The target is the DSBA-like thioredoxin domain-containing protein of Lactobacillus johnsonii.

Target sequence: MKYDLNAFQIDLDAPKSTKQTNAVLLAYEKAIPLAKANAAYDHAKAMGKSVGLIINEATAYNTNTVDAHRMVQWAKATYHDFKLIENLADDLFYVYYTENKELADHKVLLDVAKKNKIDTAEVKKILDSKCLKFN

Starting binder sequence: DEEDEIEAILSVLLNFLINFKLMGRSRRKKLKRFVRPFISLVISRLKKSKSTSKKKKKRYIRMIRLLKKFADDDDDDDDDEEFDFEEEEE

A model of the two together, with the target as the first chain:
Amino acid sequence: MKYDLNAFQIDLDAPKSTKQTNAVLLAYEKAIPLAKANAAYDHAKAMGKSVGLIINEATAYNTNTVDAHRMVQWAKATYHDFKLIENLADDLFYVYYTENKELADHKVLLDVAKKNKIDTAEVKKILDSKCLKFN
Amino acid sequence: DEEDEIEAILSVLLNFLINFKLMGRSRRKKLKRFVRPFISLVISRLKKSKSTSKKKKKRYIRMIRLLKKFADDDDDDDDDEEFDFEEEEE
């Protein structure tokens, strides 16, 4: 875990900009030209293409996805509906990776929940809380 | 330098796979099949590299093993069919 922790803790040692794209942050963290950071994201784009997804990860904002994962975990435990959860997960992936909306934005998460006919009042309670029911 | 590019690519793939559960199960299965041969190829190239120090090779292999674990951790979810089941408490 040292290497994963170091990758994530680089943000803790440097001042975090208010809003940075993933490619800009990678170029800063690795001390490489932006063009090389963009080229590294081409590998994720190729992987997305292999499963029929358009992945614009380089231009997506570096954002916390914990609340999106919390919503999916809660919905999985609440609805027990494989098809619903698969569609929910795919919609969250699409709004972030393809549309470059921010998954830390609770309005974005609530819009996705509403589209999938999930109880948005309960989702709002989860998002206003700092604890997952199933941690 | 080639080592910095390899590390950047590995970092991108690791961060991408952390959000992997925000992808439907059928697409996750296809992605896992794509990722595994790629990981094996990178390991093979790193083992043959003469310019990469022994210490750095070990670090990159550990990163690659973590990528494998993230790609494989969702397989248990794929095997379970959801059914309503009451557990005995005591």

All structures here are computed, and every effect on binding is an estimate from them, untested by experiment.

The first candidate carries p.Leu22Thr, in a binder loop where the leucine rests against the target's Ala68, His69, Leu92 and Phe93. Relative to the running best, still the starting design, predicted binding deteriorates. The model finds no reliable placement for the binder. Threonine is shorter and more polar, so it probably cannot fill this largely hydrophobic site.

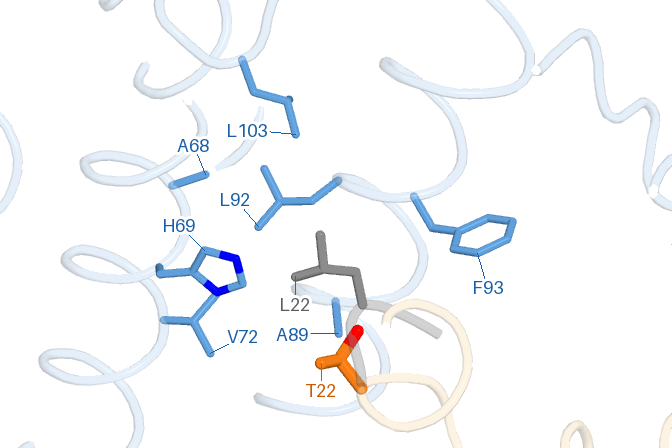
The p.Leu22Thr site near the target's Ala68, His69, Leu92 and Phe93, with the old side chain gray, the new one orange and target residues blue. The close-ups each come from a single predicted structure, whose polar contacts are dashed; the description keeps to bonds found in a majority of the models.

Next is p.Lys30Arg, in the binder's second helix, where the lysine only grazes the target's Val51. This variant gives a loss of predicted affinity. The arginine lies against Val51 and hydrogen-bonds to its backbone, while the binder shifts. Added contact is not necessarily a gain, perhaps because the bulkier group is accommodated at a cost elsewhere.

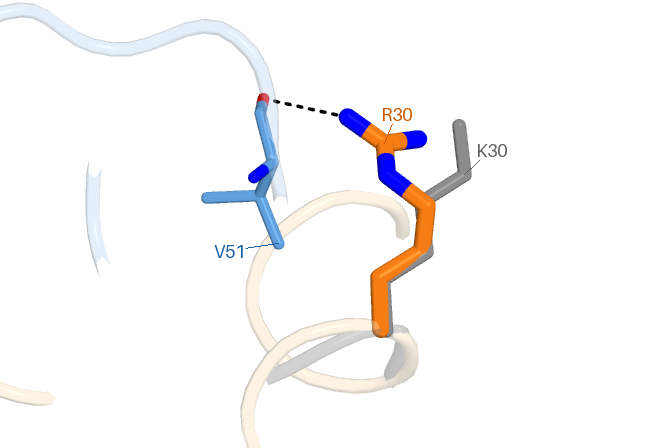
The p.Lys30Arg edit beside the target's Val51.

In the same helix, p.Arg28Asn replaces an arginine with no lasting target contact. Against the running best, modelled binding is worse. Asparagine makes no contact either, but the binder moves: its Phe34 gains the target's Gly48 and Ile55, while its Asn19 loses the target's Thr65. Asparagine's poor fit to helices may contribute.

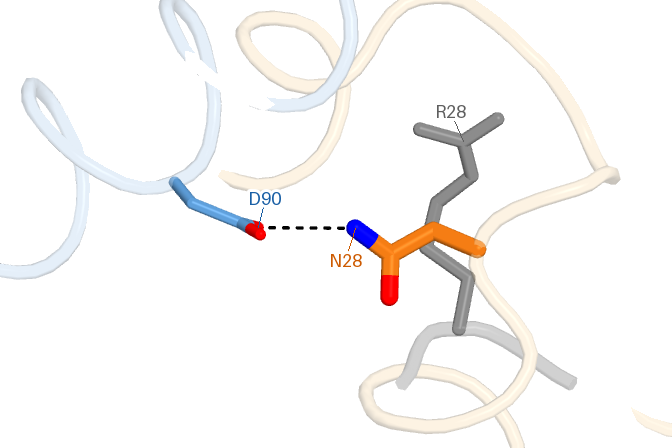
The p.Arg28Asn edit near the target's Asp90.

The edit p.Arg59Pro falls in the binder's third helix, at another arginine without a steady partner on the target. All told, this variant is predicted to bind more weakly. Proline gains no contact, and the binder resettles without the hydrogen bond from its Ser26 to the target's Glu86. Lacking a backbone NH, proline may disrupt the helix.

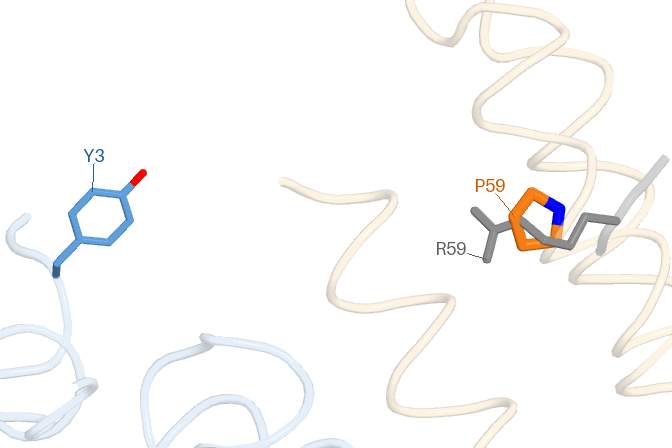
The p.Arg59Pro edit near the target's Tyr3.

One candidate combines p.Leu17Glu in the binder's first helix with p.Leu66Asp in its third. Neither leucine touches the target consistently. The computed result is a loss relative to the running best, and no dependable binding arrangement emerges. Charges in place of leucines could disturb the binder's own packing, though the two effects cannot be separated.

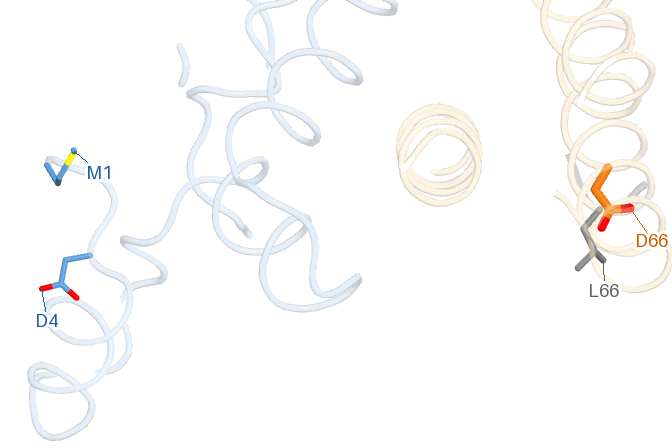
The p.Leu66Asp edit near the target's Met1 and Asp4.

With p.Val12Leu, the change is to a first-helix valine that sits on the target's Ala40 and Tyr41. Compared with the running best, predicted binding declines. Leucine meets the target's Glu57 instead, and the displaced binder loses contacts with the target's Lys30, His43 and Met47. Valine branches at the beta carbon, next to the backbone, and leucine's more distant branch may fit this spot less well.

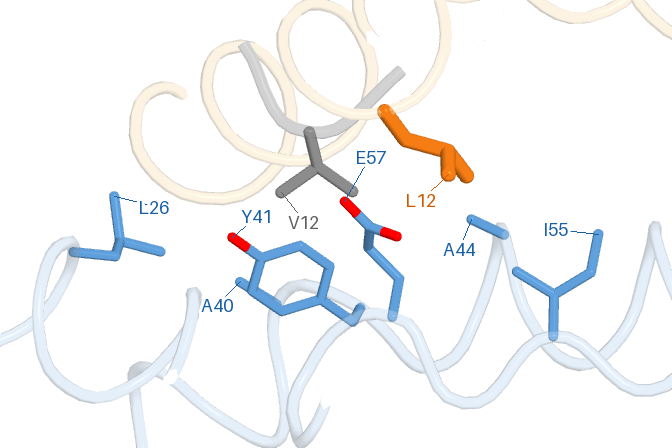
The p.Val12Leu edit among the target's Ala40, Tyr41, Ala44 and Glu57.

Back in the binder's third helix, p.Arg62Met removes a charge that has no regular contact with the target. Predicted affinity falls. Methionine also stays clear of the target, and the binder's Leu31 picks up the target's Val51. These contacts do not explain the loss.

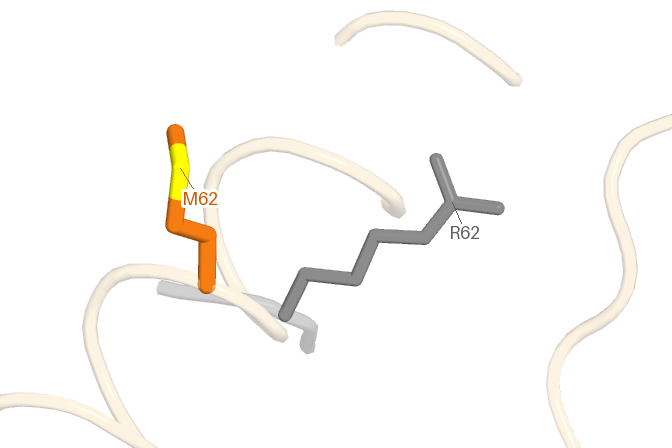
The p.Arg62Met edit, with the old binder laid onto the new pose and no target residue near enough to draw.

The edit p.Asn19His alters a first-helix asparagine that hydrogen-bonds to the target's Thr65, His69 and Tyr97. Set against the running best, the candidate comes out worse in modelled binding. Histidine merely brushes Thr65, those hydrogen bonds vanish and the binder shifts. A compact amide can both donate and accept hydrogen bonds, and the larger ring apparently cannot reproduce its geometry.

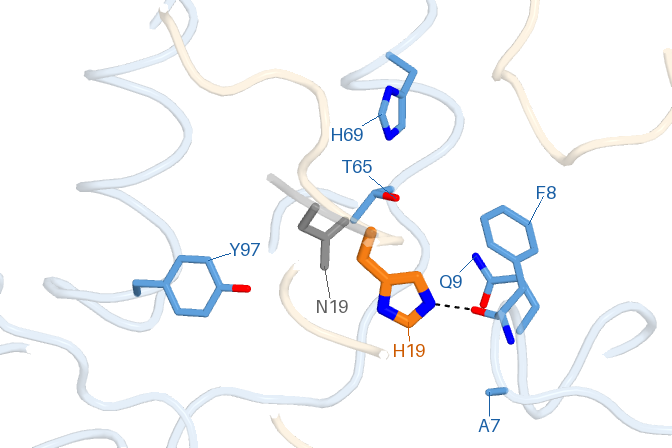
The p.Asn19His edit with the target's Thr65, His69 and Tyr97.

The pair p.Leu31Ile and p.Phe34Leu reshapes the binder's second helix, where both old residues lean on the target's Met47 and the phenylalanine also touches its Ser50. On balance, this variant is predicted to bind more strongly, and it becomes the running best. Ile31 now meets the target's Leu53, and Leu34 covers its Met47 and Val51. The binder moves, and its Glu3 gains a salt bridge to the target's Lys30. These aliphatic side chains may spread better over the hydrophobic patch, but neither can be credited alone.

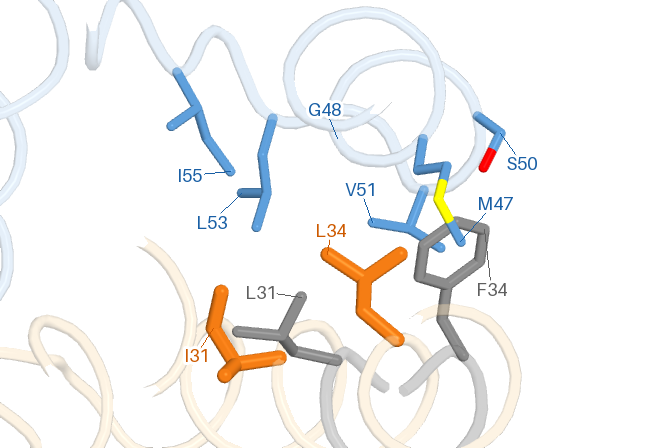
The p.Leu31Ile and p.Phe34Leu edits by the target's Met47, Val51 and Leu53.

On that new background, p.Glu7Asp shortens a first-helix glutamate that lies against the target's Lys30 and forms a salt bridge with it. The calculation shows weaker binding than for the running best. Aspartate keeps both interactions, but the binder shifts and its Glu3 loses its own bridge to that lysine. The shorter reach may force the helix to adjust.

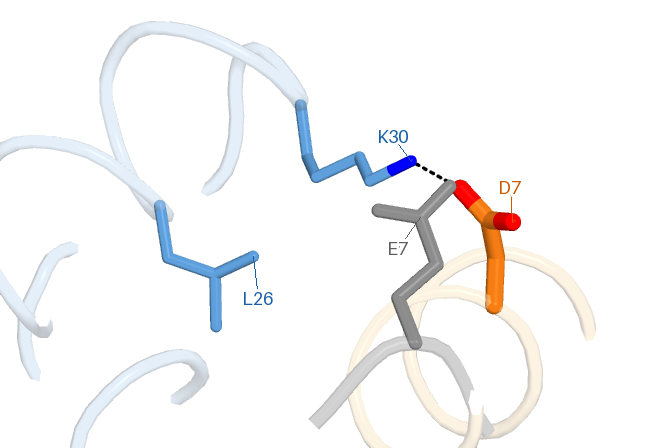
The p.Glu7Asp edit beside the target's Leu26 and Lys30.

In the binder's third helix, p.Arg59Glu comes with p.Met63Lys. The arginine just skims the target's Asp4, and the methionine has no stable contact. Relative to the running best, predicted binding deteriorates. Neither new residue engages the target, and the binder's Leu22 slips off the target's Val72. Glutamate near Asp4 could be repelled, but the contacts establish no cause.

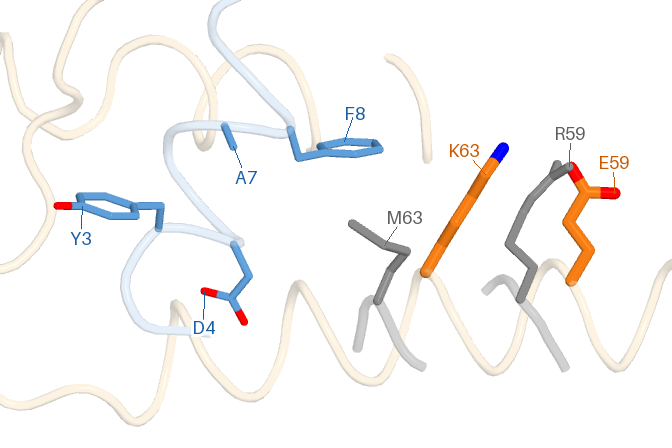
The p.Arg59Glu and p.Met63Lys edits near the target's Tyr3, Asp4 and Phe8.

The edit p.Val12Ile returns to the binder valine, which now touches the target's Tyr41, Ala44 and Glu57. This variant brings a gain in predicted affinity and is carried forward as the running best. Isoleucine spans the target's Ala40, Tyr41 and Ala44, and in the adjusted complex the binder's Asn19 gains a hydrogen bond to the target's Tyr97. Unlike leucine, tried on the earlier background, isoleucine adds a carbon while keeping the beta branch, so shape probably matters as well as size.

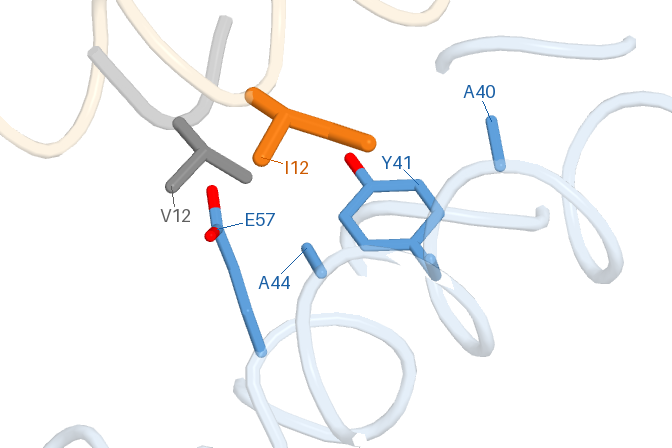
The p.Val12Ile edit among the target's Ala40, Tyr41, Ala44 and Glu57.

Next, p.Arg33His changes a second-helix arginine that lies along the target's Val51. Against the running best, modelled binding is far worse. Histidine makes no lasting contact, and as the binder shifts, its Asn15 loses the target's Glu57 and Tyr97. Arginine's long carbon chain can serve as a packing surface, which the shorter histidine probably cannot supply at this distance.

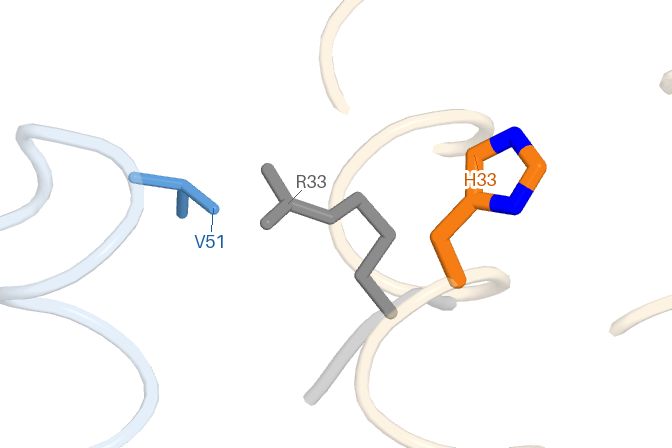
The p.Arg33His edit beside the target's Val51.

Another candidate joins p.Asp4Glu to p.Ile12Phe in the binder's first helix. The aspartate touches the target's Ile32 and forms a salt bridge with its Lys36, while the isoleucine covers its Ala40, Tyr41 and Ala44. All told, this variant is predicted to bind much more weakly. Glutamate preserves the bridge, but phenylalanine leaves Ala40 and Tyr41 for the target's Met47, Ile55 and Glu57. An oversized ring is a plausible cause, though neither edit is tried alone.

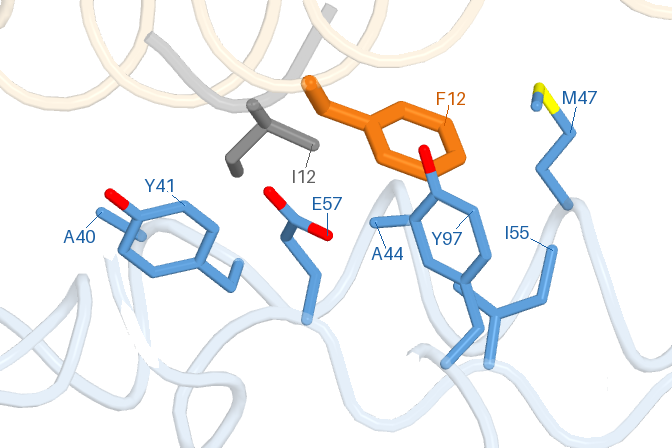
The p.Ile12Phe edit among the target's Tyr41, Ala44, Met47, Ile55 and Glu57.

The binder's second helix then receives p.Arg25Thr and p.Lys30Asn. The arginine's backbone hydrogen-bonds to the target's Glu86, and the lysine now rests on the target's Val51 and Leu53. The computed result is a large loss relative to the running best. Threonine keeps the backbone bond and adds another hydrogen bond to Glu86, while asparagine retains only Leu53. Reduced packing, lost positive charge and a less stable helix could each contribute, and the blame cannot be divided.

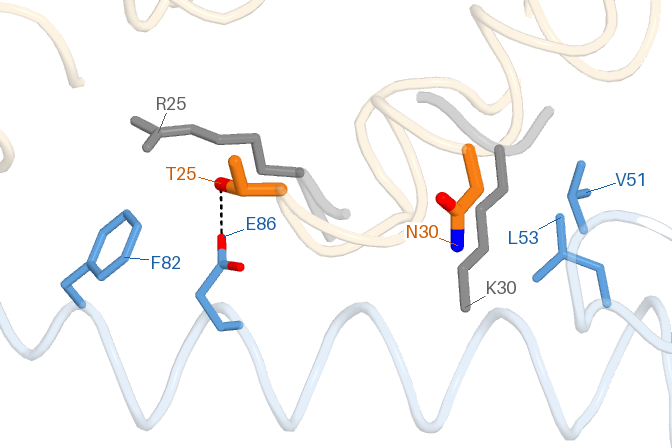
The p.Arg25Thr and p.Lys30Asn edits with the target's Val51, Leu53, Phe82 and Glu86.

Further along that helix, p.Phe38Met replaces a ring that contacts the target's His43, Ala44 and Met47. Predicted binding is essentially unchanged, and the running best stays as it is. Methionine keeps Ala44 and Met47 but gives up His43, while contacts appear elsewhere with the target's Tyr3 and Phe8. A flexible hydrophobic chain seems to serve about as well as the ring.

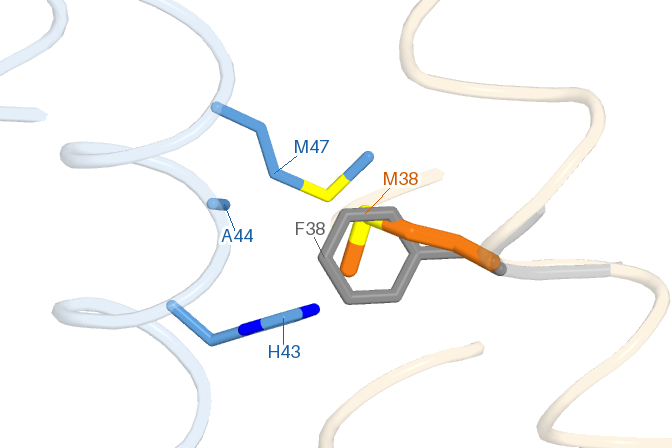
The p.Phe38Met edit by the target's His43, Ala44 and Met47.

The edit p.Asp4Pro, near the start of the binder's first helix, removes the aspartate that touches the target's Ile32 and pairs with its Lys36. Predicted affinity rises, making this the running best. Proline keeps Ile32 but forms no salt bridge. The binder resettles with its Glu3 paired to the target's Lys30 and its Ala8 on the target's Ala40 and Tyr41. A helix's first turn does not need the backbone NH that proline lacks, so the ring may steady this end while offering Ile32 a nonpolar surface.

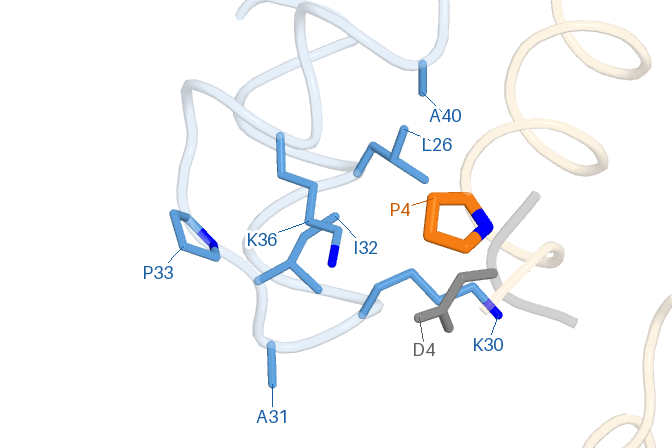
The p.Asp4Pro edit near the target's Lys30, Ile32 and Lys36.

From there, a candidate combines p.Ile9Leu in the binder's first helix with p.Pro37Lys in its second. The isoleucine only grazes the target's Ala44, and the proline its Met47. Compared with the running best, modelled binding is worse. Leucine remains marginal and lysine settles against Met47, but the binder moves, losing the salt bridge from its Arg28 to the target's Glu86 and contacts with the target's Tyr3 and Phe8. This candidate alone cannot show which edit is responsible.

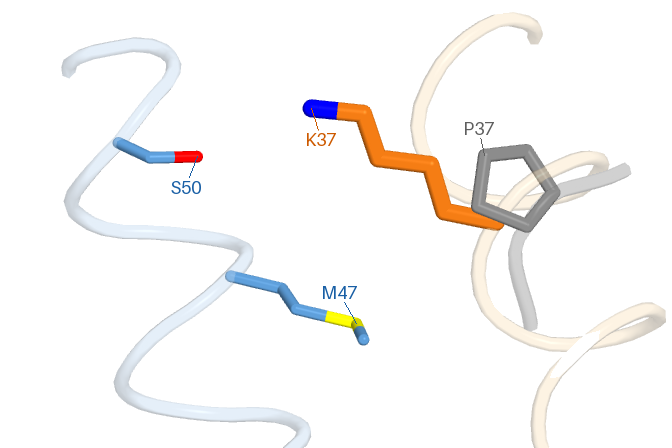
The p.Pro37Lys edit beside the target's Met47 and Ser50.

The edit p.Ile9Leu is also tried by itself, replacing the same light touch on the target's Ala44. This variant is predicted to bind much more weakly than the running best. Leucine has no steady contact, and the shifted binder again loses the target's Tyr3 and Phe8. So slight an original contact hardly explains the drop, and isoleucine may instead help position the binder's helices. The milder loss in the paired candidate suggests that p.Pro37Lys partly compensates.

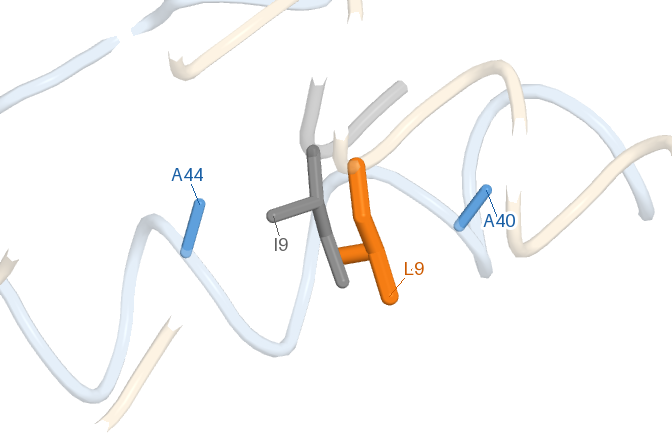
The p.Ile9Leu edit near the target's Ala40 and Ala44.

The best design overall carries p.Asp4Pro, p.Val12Ile, p.Leu31Ile and p.Phe34Leu. It is predicted to bind far better than the start, with a confidently modelled interface.

Final binder sequence: DEEPEIEAILSILLNFLINFKLMGRSRRKKIKRLVRPFISLVISRLKKSKSTSKKKKKRYIRMIRLLKKFADDDDDDDDDEEFDFEEEEE

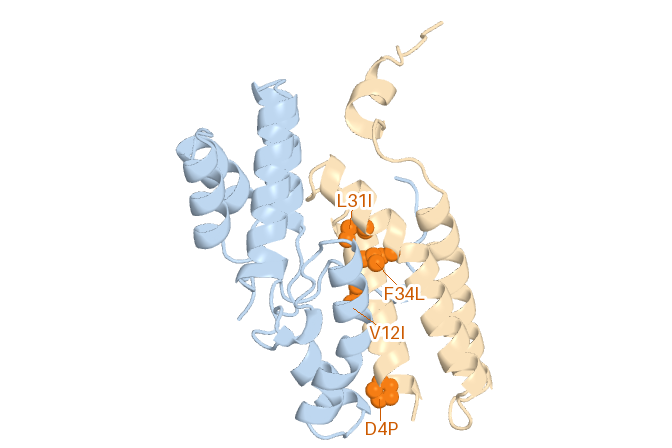
The whole final complex, with the target pale blue, the binder pale orange and the side chains that differ from the start as orange spheres.

For this target, the predictions favor closely fitted hydrophobic side chains. On the binder, that means leucine at 22 against the target's Thr65, Ala68, His69 and Val72, and isoleucine at 12 against its Tyr41 and Glu57. The binder's Ile31 and Leu34 work as a pair on the target's patch of Met47, Val51 and Leu53, flanked by the long chains of the binder's Lys30 and Arg33. Binder position 38 accepts phenylalanine or methionine, and proline at 4 suits the target's Ile32.

Among polar residues, the predictions favor the binder's Asn19 for hydrogen bonds to the target's Thr65 and His69, and a full-length glutamate at 7 for the target's Lys30. The final model also pairs the binder's Arg27 and Arg28 with the target's Asp90 and Glu86, respectively.

In the binder, the models argue against threonine at 22, histidine at 19 or 33, arginine at 30, leucine at 9 or 12, and proline at 59. Phenylalanine at 12 and charges at 17 and 66 are suspect, though tried only in combination. Even residues with little or no target contact, such as the binder's Ile9 and Arg62, are predicted to be worth keeping.